The target is N(4)-acetylcytidine amidohydrolase from Yersinia pseudotuberculosis serotype IB.

Target sequence: MNREITFFGRFEADILADRKTITIRDSSESDFRSGEVLRVCRNEDGVFFCHIKVKSVTPVTLDGLSERHAEQENMSLDELKKVIKAIYPGLDRFYVIEFTRC

Starting nanobody, numbered sequentially along the chain: QVQLQESGGGLVQAGGSLRLSCTTSGFNFEGILISWFRQAPGEEREFVGAIDVIFNYADYADSVKGRFTISRDNAKNTFYLQMNSLKTEDTAVYYCAARNLKNQRSYRGYYYWGQGTQVTVSS

Folding the sequences together gives this model.
């Protein structure tokens, strides 16, 4: 019924505690809509752990990432850029998916 | 072609330790997730733990946290499952499995599996 999104297990606690309120994805995950409720599962084993409601999906480039994005990701800006580069090598077109736990 | 081969299974006394190996070949992915699963007779496959090769971050099922450790030897394309403080409940066939990390949208399971190695823990 509801669409899924996955996160690595290391982010589960941050999401449940509202410390991580955005995720940055490539274009293949840019079609979520504001108000859409998603089932959140662990990337590693598919185990469901919460629902989130999408607030917005906005485009961003790597250089367009800001300290506010880093705060919403619960990491430093340098770390955020390193993570994105490691997952999506060679890409510069991303989407900030902002969400609330529900 | 992608291949996974487990080894190191056997019979061990409760409280003992055993180290399993998963030798990998044929991967051309920039990032892979290597996971261990286990299956006892008459049970469904159970997730044990996983390690990603980008950050070498490992995560574990609650039932094995603190007792099992996953590690990697880059020089040999080998991943290990160190199992300590073994219990009879850990008796199962253990499988390693792999998939591409860039498929993150939804969980779709693992596409590559080894043939398994038997671990038997006697009391």
């Amino acid at each position: 019924m509801n669409r899924e999104i996955t996160f690595f297990g290391r982010f589960e606690a941050d999401i449940l505690a509202d410390r991580k309120t955005i995720t940055i994805r490539d274009s293949s995950e840019s079609d979520f809509r504001s108000g859409e409720v998603l089932r959140v599962c662990r990337n590693e084993d598919g185990v469901f752990f919460c629902h989130i409601k999408v607030k917005s999906v906005t485009p961003v480039t790597l250089d367009g990432l800001s300290e506010r994005h880093a705060e919403q990701e619960n990491m430093s800006l340098d770390e955020l850029k390193k993570v994105i580069k490691a997952i999506y090598p060679g890409l510069d077109r991303f989407y900030v998916i902002e969400f609330t736990r529900c | 072609q992608v291949q996974l081969q487990e080894s190191g299974g056997g019979l061990v006394q409760a409280g003992g330790s055993l180290r399993l190996s998963c030798t990998t070949s044929g991967f051309n992915f920039e990032g892979i997730l290597i996971s261990w699963f286990r299956q006892a007779p008459g049970e469904e496959r159970e997730f044990v733990g996983a390690i990603d090769v980008i950050f070498n971050y490992a995560d574990y099922a609650d039932s094995v946290k603190g007792r099992f450790t996953i590690s990697r030897d880059n020089a040999k394309n080998t991943f290990y499952l160190q199992m300590n403080s073994l219990k009879t409940e850990d008796t199962a066939v253990y499988y390693c499995a792999a998939r591409n990390l860039k498929n993150q949208r939804s969980y779709r399971g693992y596409y590559y599996w080894g043939q398994g190695t038997q671990v038997t823990v006697s009391s």

All structures and binding changes here were computed, and none was confirmed by measurement.

## Trial 1: R99Q/Q104A

In the binder's CDR3, Arg99 hydrogen-bonded to target Asn43, while Gln104 bonded through its backbone to target Thr6 and lay against Phe8. When R99Q/Q104A entered the starting design, the first reference, predicted binding weakened. The pose shifted and both new residues only grazed the target, so lost hydrogen bonds were a likely cause.

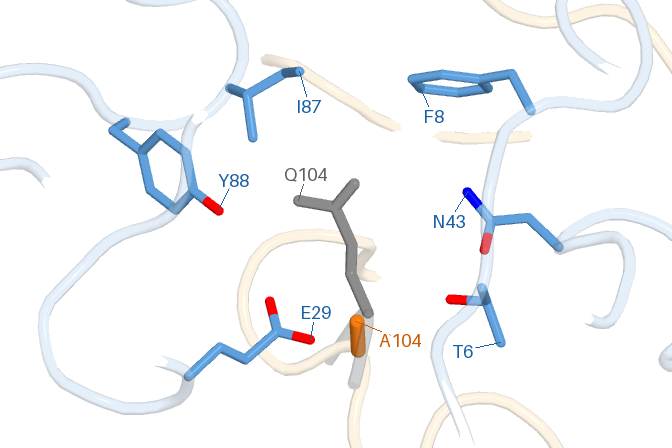
Q104A near target Thr6 and Phe8, with the old side chain gray, the new one orange and target residues blue. Dashes in these pictures mark polar contacts in a single prediction; a bond that most other predictions lack is treated as absent in the text.

## Trial 2: A50Y/N103L

Ala50 in CDR2 touched target Glu44, and Asn103 in CDR3 brushed target Asn43. A50Y/N103L had essentially no effect on predicted binding. Tyr50 stayed against Glu44 and Leu103 reached target Phe8, Arg25 and Ile87, but framework Phe47 left target Glu44 and Asp45, perhaps cancelling the gain.

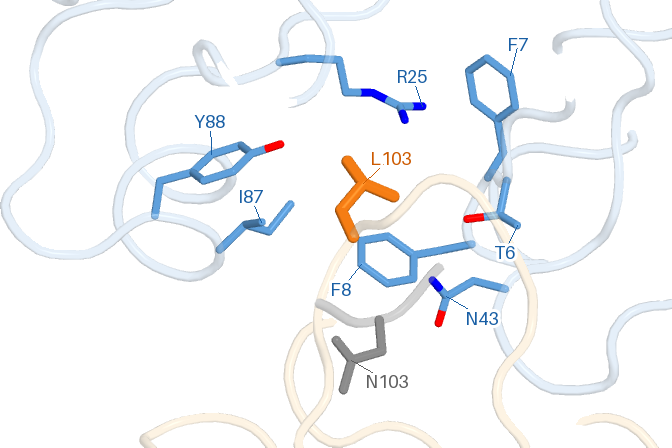
N103L near target Phe8, Arg25 and Ile87, with the old binder overlaid on the new pose.

## Trial 3: R99T/R105Y

Binder Arg99 held target Asn43, while Arg105 in CDR3 formed a salt bridge with target Asp31 and hydrogen bonds with Thr6 and Ser28. After R99T/R105Y, computed affinity was lower. Thr99 made no lasting contact, and Tyr105 bonded to target Asp26 and Ser28. A neutral ring probably could not replace the charge pair, though either swap could have been responsible.

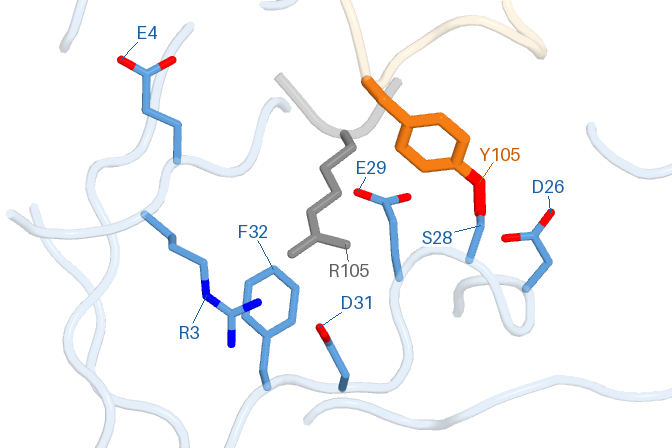
R105Y near target Asp26, Ser28 and Asp31.

## Trial 4: R105M/S106D

Binder Arg105 paired with target Asp31, and its neighbor Ser106 rested on target Glu4. The R105M/S106D variant was predicted to bind far less strongly. It could not be placed reliably, so its contacts were unknown. Removing a positive charge and adding a negative one plausibly suited this acidic patch poorly.

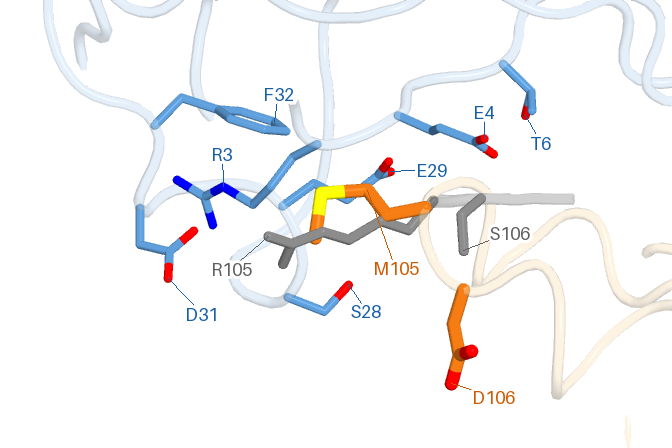
R105M/S106D with target Glu4, Glu29 and Asp31.

## Trial 5: R99K

Binder Arg99 hydrogen-bonded to target Asn43, including its backbone. Carrying R99K alone, the binder formed a stronger modelled interaction and became the reference. Lys99 kept the same bonds, so the contacts did not explain the gain. Its slimmer charged tip may simply have fitted better.

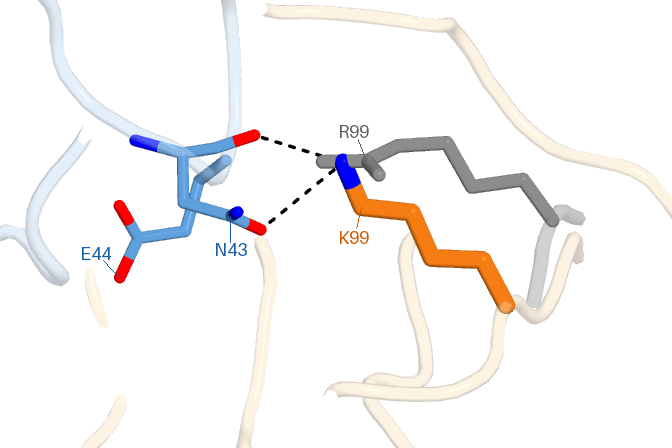
R99K beside target Asn43 and Glu44.

## Trial 6: K102Y/R105N/S106Y

In CDR3, Lys102 touched target Tyr88, Arg105 paired with target Asp31, and Ser106 met target Glu4. With K102Y/R105N/S106Y introduced, predicted binding probably weakened. In a shifted pose, Tyr102 met target Pro89, and Tyr106 reached target Phe8, Arg10 and Ile87. Asn105 held nothing steadily, again suggesting that the salt bridge mattered.

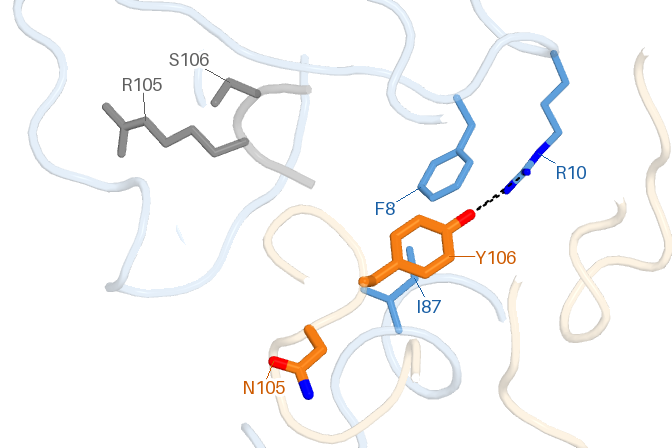
R105N/S106Y with target Phe8, Arg10 and Ile87, the old binder overlaid on the new pose.

## Trial 7: Y57Q

Tyr57 in CDR2 lay against target Arg10. Y57Q left predicted binding about the same and was not kept. Gln57 still touched Arg10, suggesting that this contact did not require an aromatic ring.

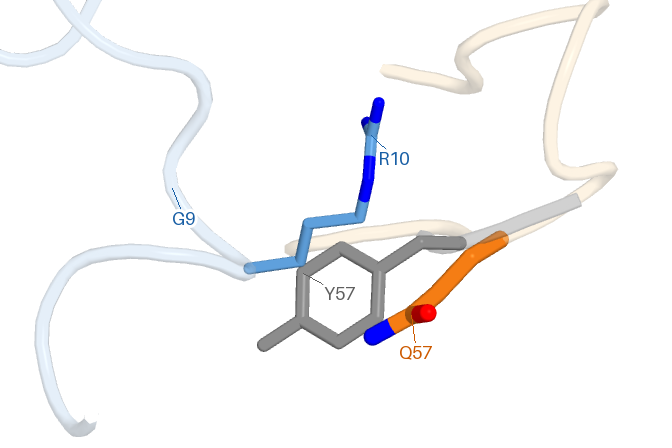
Y57Q beside target Gly9 and Arg10.

## Trial 8: Y57W

Binder Tyr57, still against target Arg10, was next exchanged for a larger ring. After Y57W, computed affinity was lower. Trp57 kept the contact, but binder Asp52 and Asp59 now sat near target Glu44 and Asp45, respectively. The extra bulk may have nudged these like charges together.

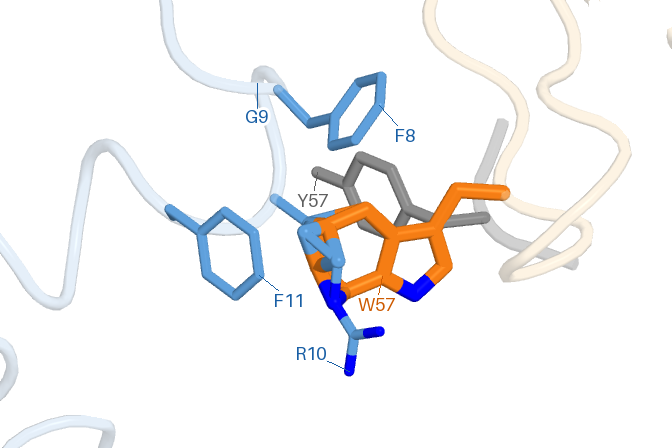
Y57W near target Phe8, Arg10 and Phe11.

## Trial 9: L33H/F55D/Q104H

Leu33 in CDR1 touched target Glu44, Phe55 in CDR2 covered target Arg10, Phe11 and Val83, and binder Gln104 bonded to target Thr6 and Tyr88. The L33H/F55D/Q104H variant was expected to bind less strongly. The pose moved: His33 bonded to Glu44, Asp55 paired with Arg10, and the His104 backbone bonded to target Asn43. These polar contacts apparently did not repay the lost hydrophobic packing and Thr6 bonds.

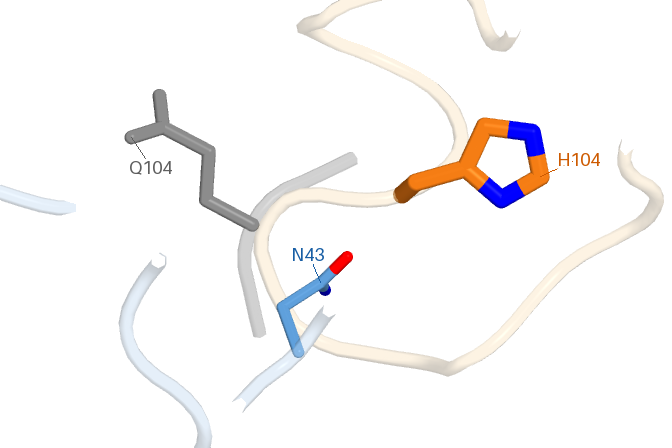
Q104H near target Asn43, with the old binder overlaid on the new pose.

## Trial 10: D52L/I54L/Q104R

In CDR2, Asp52 had no stable contact and Ile54 lay on target Val83, Ala86 and Ile87, while Gln104 in CDR3 held target Thr6 and Tyr88. Carrying D52L/I54L/Q104R, the binder formed a stronger predicted interaction and became the reference.

Leu52 and binder Phe55 now pressed against target Phe8, and Leu54 kept the same helical patch. Arg104 retained the Thr6 and Tyr88 bonds and added one to the backbone of target Ile24, despite sitting near the target's positive Arg25. Trading an acid for a hydrophobic group beside Phe8 plausibly helped, but no swap was tested alone.

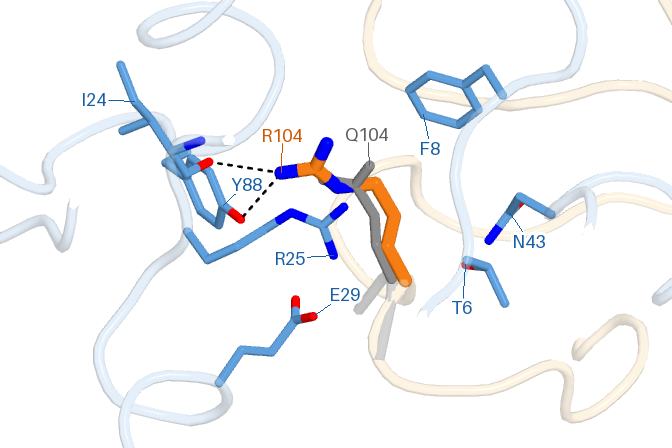
Q104R among target Thr6, Ile24, Arg25 and Tyr88.

## Trial 11: G31A/L52H

Gly31 in CDR1 skimmed target Ala86, and binder Leu52 lay on target Phe8. When G31A/L52H entered the reference, modelled binding weakened. Ala31 reached target Ile87, and His52 kept Phe8 while bonding to target Glu44. However, binder Leu33 and Ala50 lost Glu44, and binder Phe55 lost target Phe11, so disturbed packing may have outweighed the new bond.

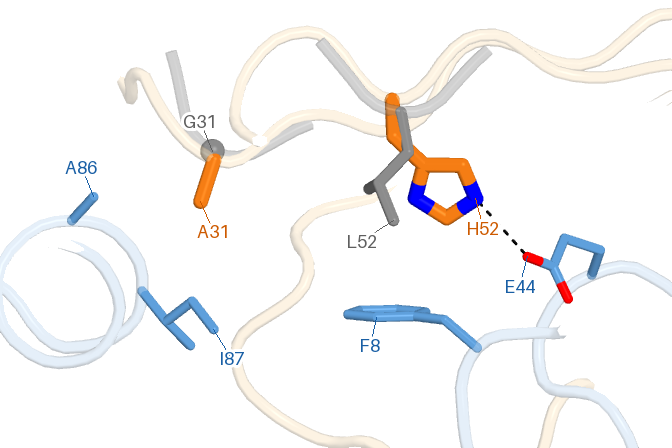
G31A/L52H near target Phe8, Glu44 and Ile87.

## Trial 12: F55Q/K99L

Binder Phe55 nestled among target Phe8, Arg10, Phe11 and Val83, and binder Lys99 bonded to target Asn43. F55Q/K99L greatly weakened predicted binding. No trustworthy pose emerged, but losing an aromatic anchor and a hydrogen-bond donor together was a reasonable explanation.

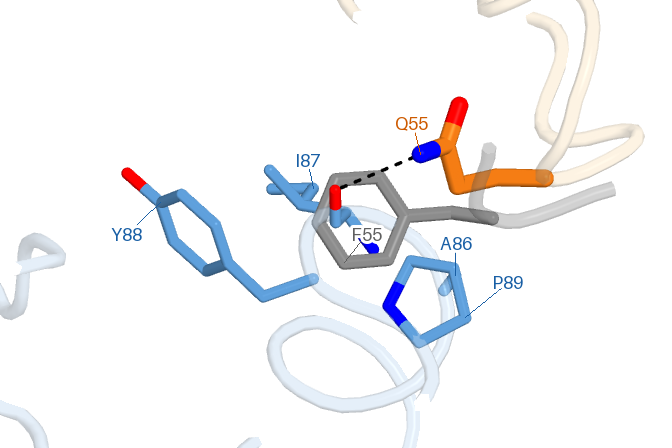
F55Q with target Ala86, Ile87, Tyr88 and Pro89, the old binder overlaid on the new pose.

## Trial 13: I32Y/I34L

Neither Ile32 nor Ile34 in CDR1 touched the target consistently. After I32Y/I34L, computed affinity was slightly higher, and this became the reference. The new residues made no lasting contact either, and small changes elsewhere did not explain the result. An indirect effect on loop shape was possible.

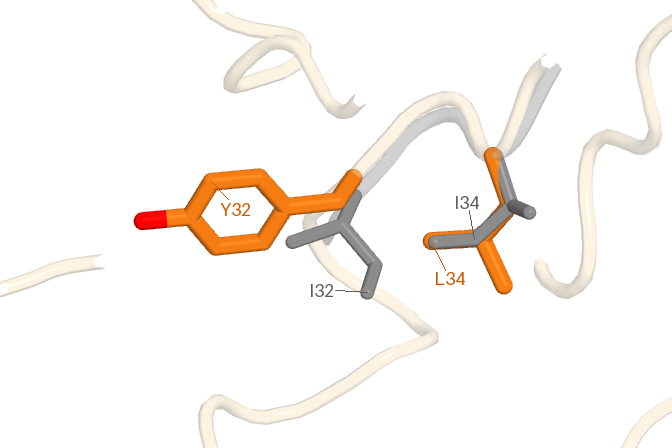
I32Y/I34L, with no target residue close enough to draw.

## Trial 14: L33R/Y111H

Binder Leu33 rested on target Glu44, whose backbone hydrogen-bonded to Tyr111 in CDR3. The L33R/Y111H variant was predicted to bind far less strongly. Arg33 bonded to the Glu44 backbone without forming a salt bridge, His111 lost steady contact, and framework Phe47 left target Glu44 and Asp45. Crowding by arginine, the shorter reach of histidine, or both may have been responsible.

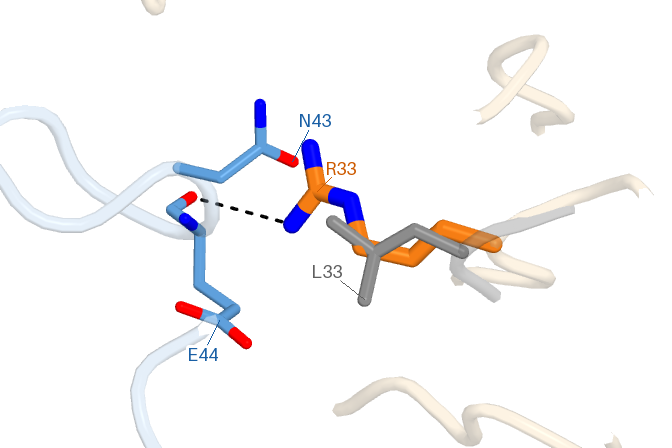
L33R beside target Asn43 and Glu44.

## Trial 15: L33V/R104Q

Binder Leu33 touched target Glu44, while binder Arg104 bonded to target Thr6, Ile24 and Tyr88 and sat near Arg25. Carrying L33V/R104Q, the binder formed a stronger modelled interaction and became the reference.

Val33 touched both Glu44 and target Phe8. Gln104 gave up the Ile24 bond but replaced the like-charge contact with Arg25 by a hydrogen bond. A snugger fit and reduced repulsion were both plausible, and the two swaps were not separated.

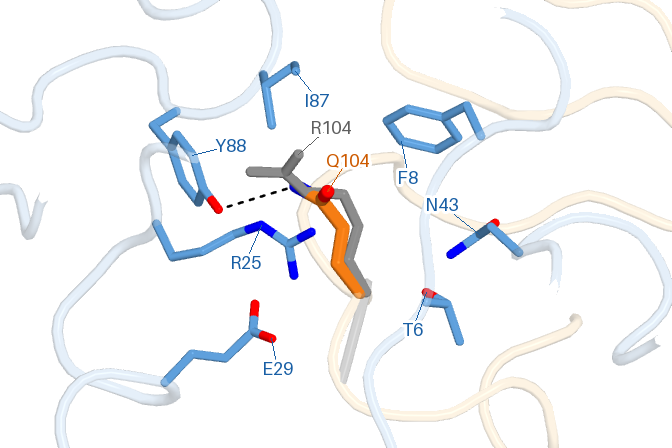
R104Q among target Thr6, Phe8, Arg25 and Tyr88.

## Trial 16: A58T/Q104R/Y107F

Ala58 in CDR2 had no stable contact, binder Gln104 bonded to target Thr6, Arg25 and Tyr88, and Tyr107 in CDR3 lay across target Glu44, Asp45 and Gly46. With A58T/Q104R/Y107F introduced, predicted binding was essentially unchanged, and the reference stood. Thr58 stayed uninvolved, and Arg104 traded the Arg25 bond for one to target Ile24. Phe107 kept tyrosine's contacts, suggesting that the hydroxyl was dispensable.

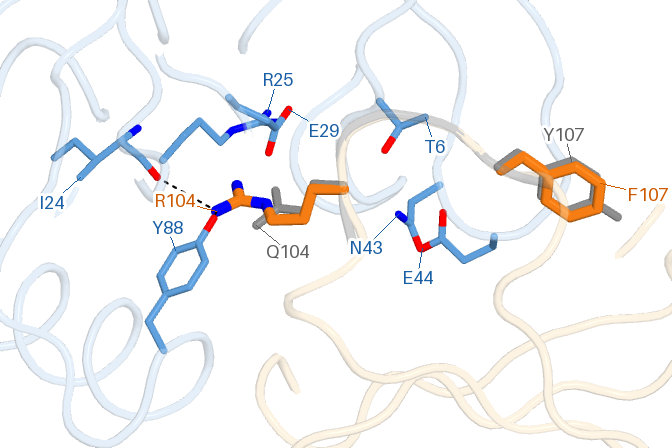
Q104R/Y107F with target Thr6, Ile24, Arg25 and Glu44.

## What the predictions favor

The best design came from trial 15 and was predicted to bind far better than the start. It carried I32Y/L33V/I34L/D52L/I54L/R99K.

Final sequence: QVQLQESGGGLVQAGGSLRLSCTTSGFNFEGYVLSWFRQAPGEEREFVGAILVLFNYADYADSVKGRFTISRDNAKNTFYLQMNSLKTEDTAVYYCAAKNLKNQRSYRGYYYWGQGTQVTVSS

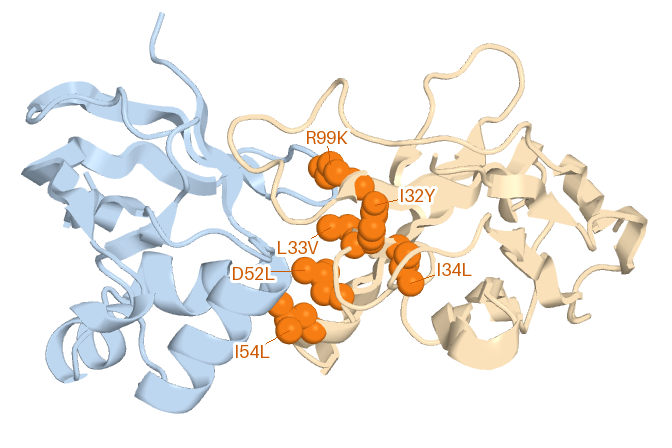
The final complex, with the target pale blue, the binder pale orange and side chains that differ from the start as orange spheres.

The predictions favor hydrophobic cover over target Phe8 and the helix bearing Val83, Ala86 and Ile87, supplied here by binder Val33, Leu52, Leu54, Phe55 and Leu101. Around target Glu44, they favor packing from binder Val33, Phe47, Ala50 and an aromatic ring at 107.

In CDR3, they favor lysine at 99 to hydrogen-bond with target Asn43, and arginine at 105 to pair with target Asp31. Binder position 104 accepts glutamine or arginine, both of which preserved the bonds to target Thr6 and Tyr88.

They disfavor tryptophan at binder position 57. On the less direct evidence of combined swaps, they also argue against removing the positive charge at 99 or 105, or placing polar or charged side chains at 33, 52 or 55, even where these offer a new hydrogen bond or salt bridge.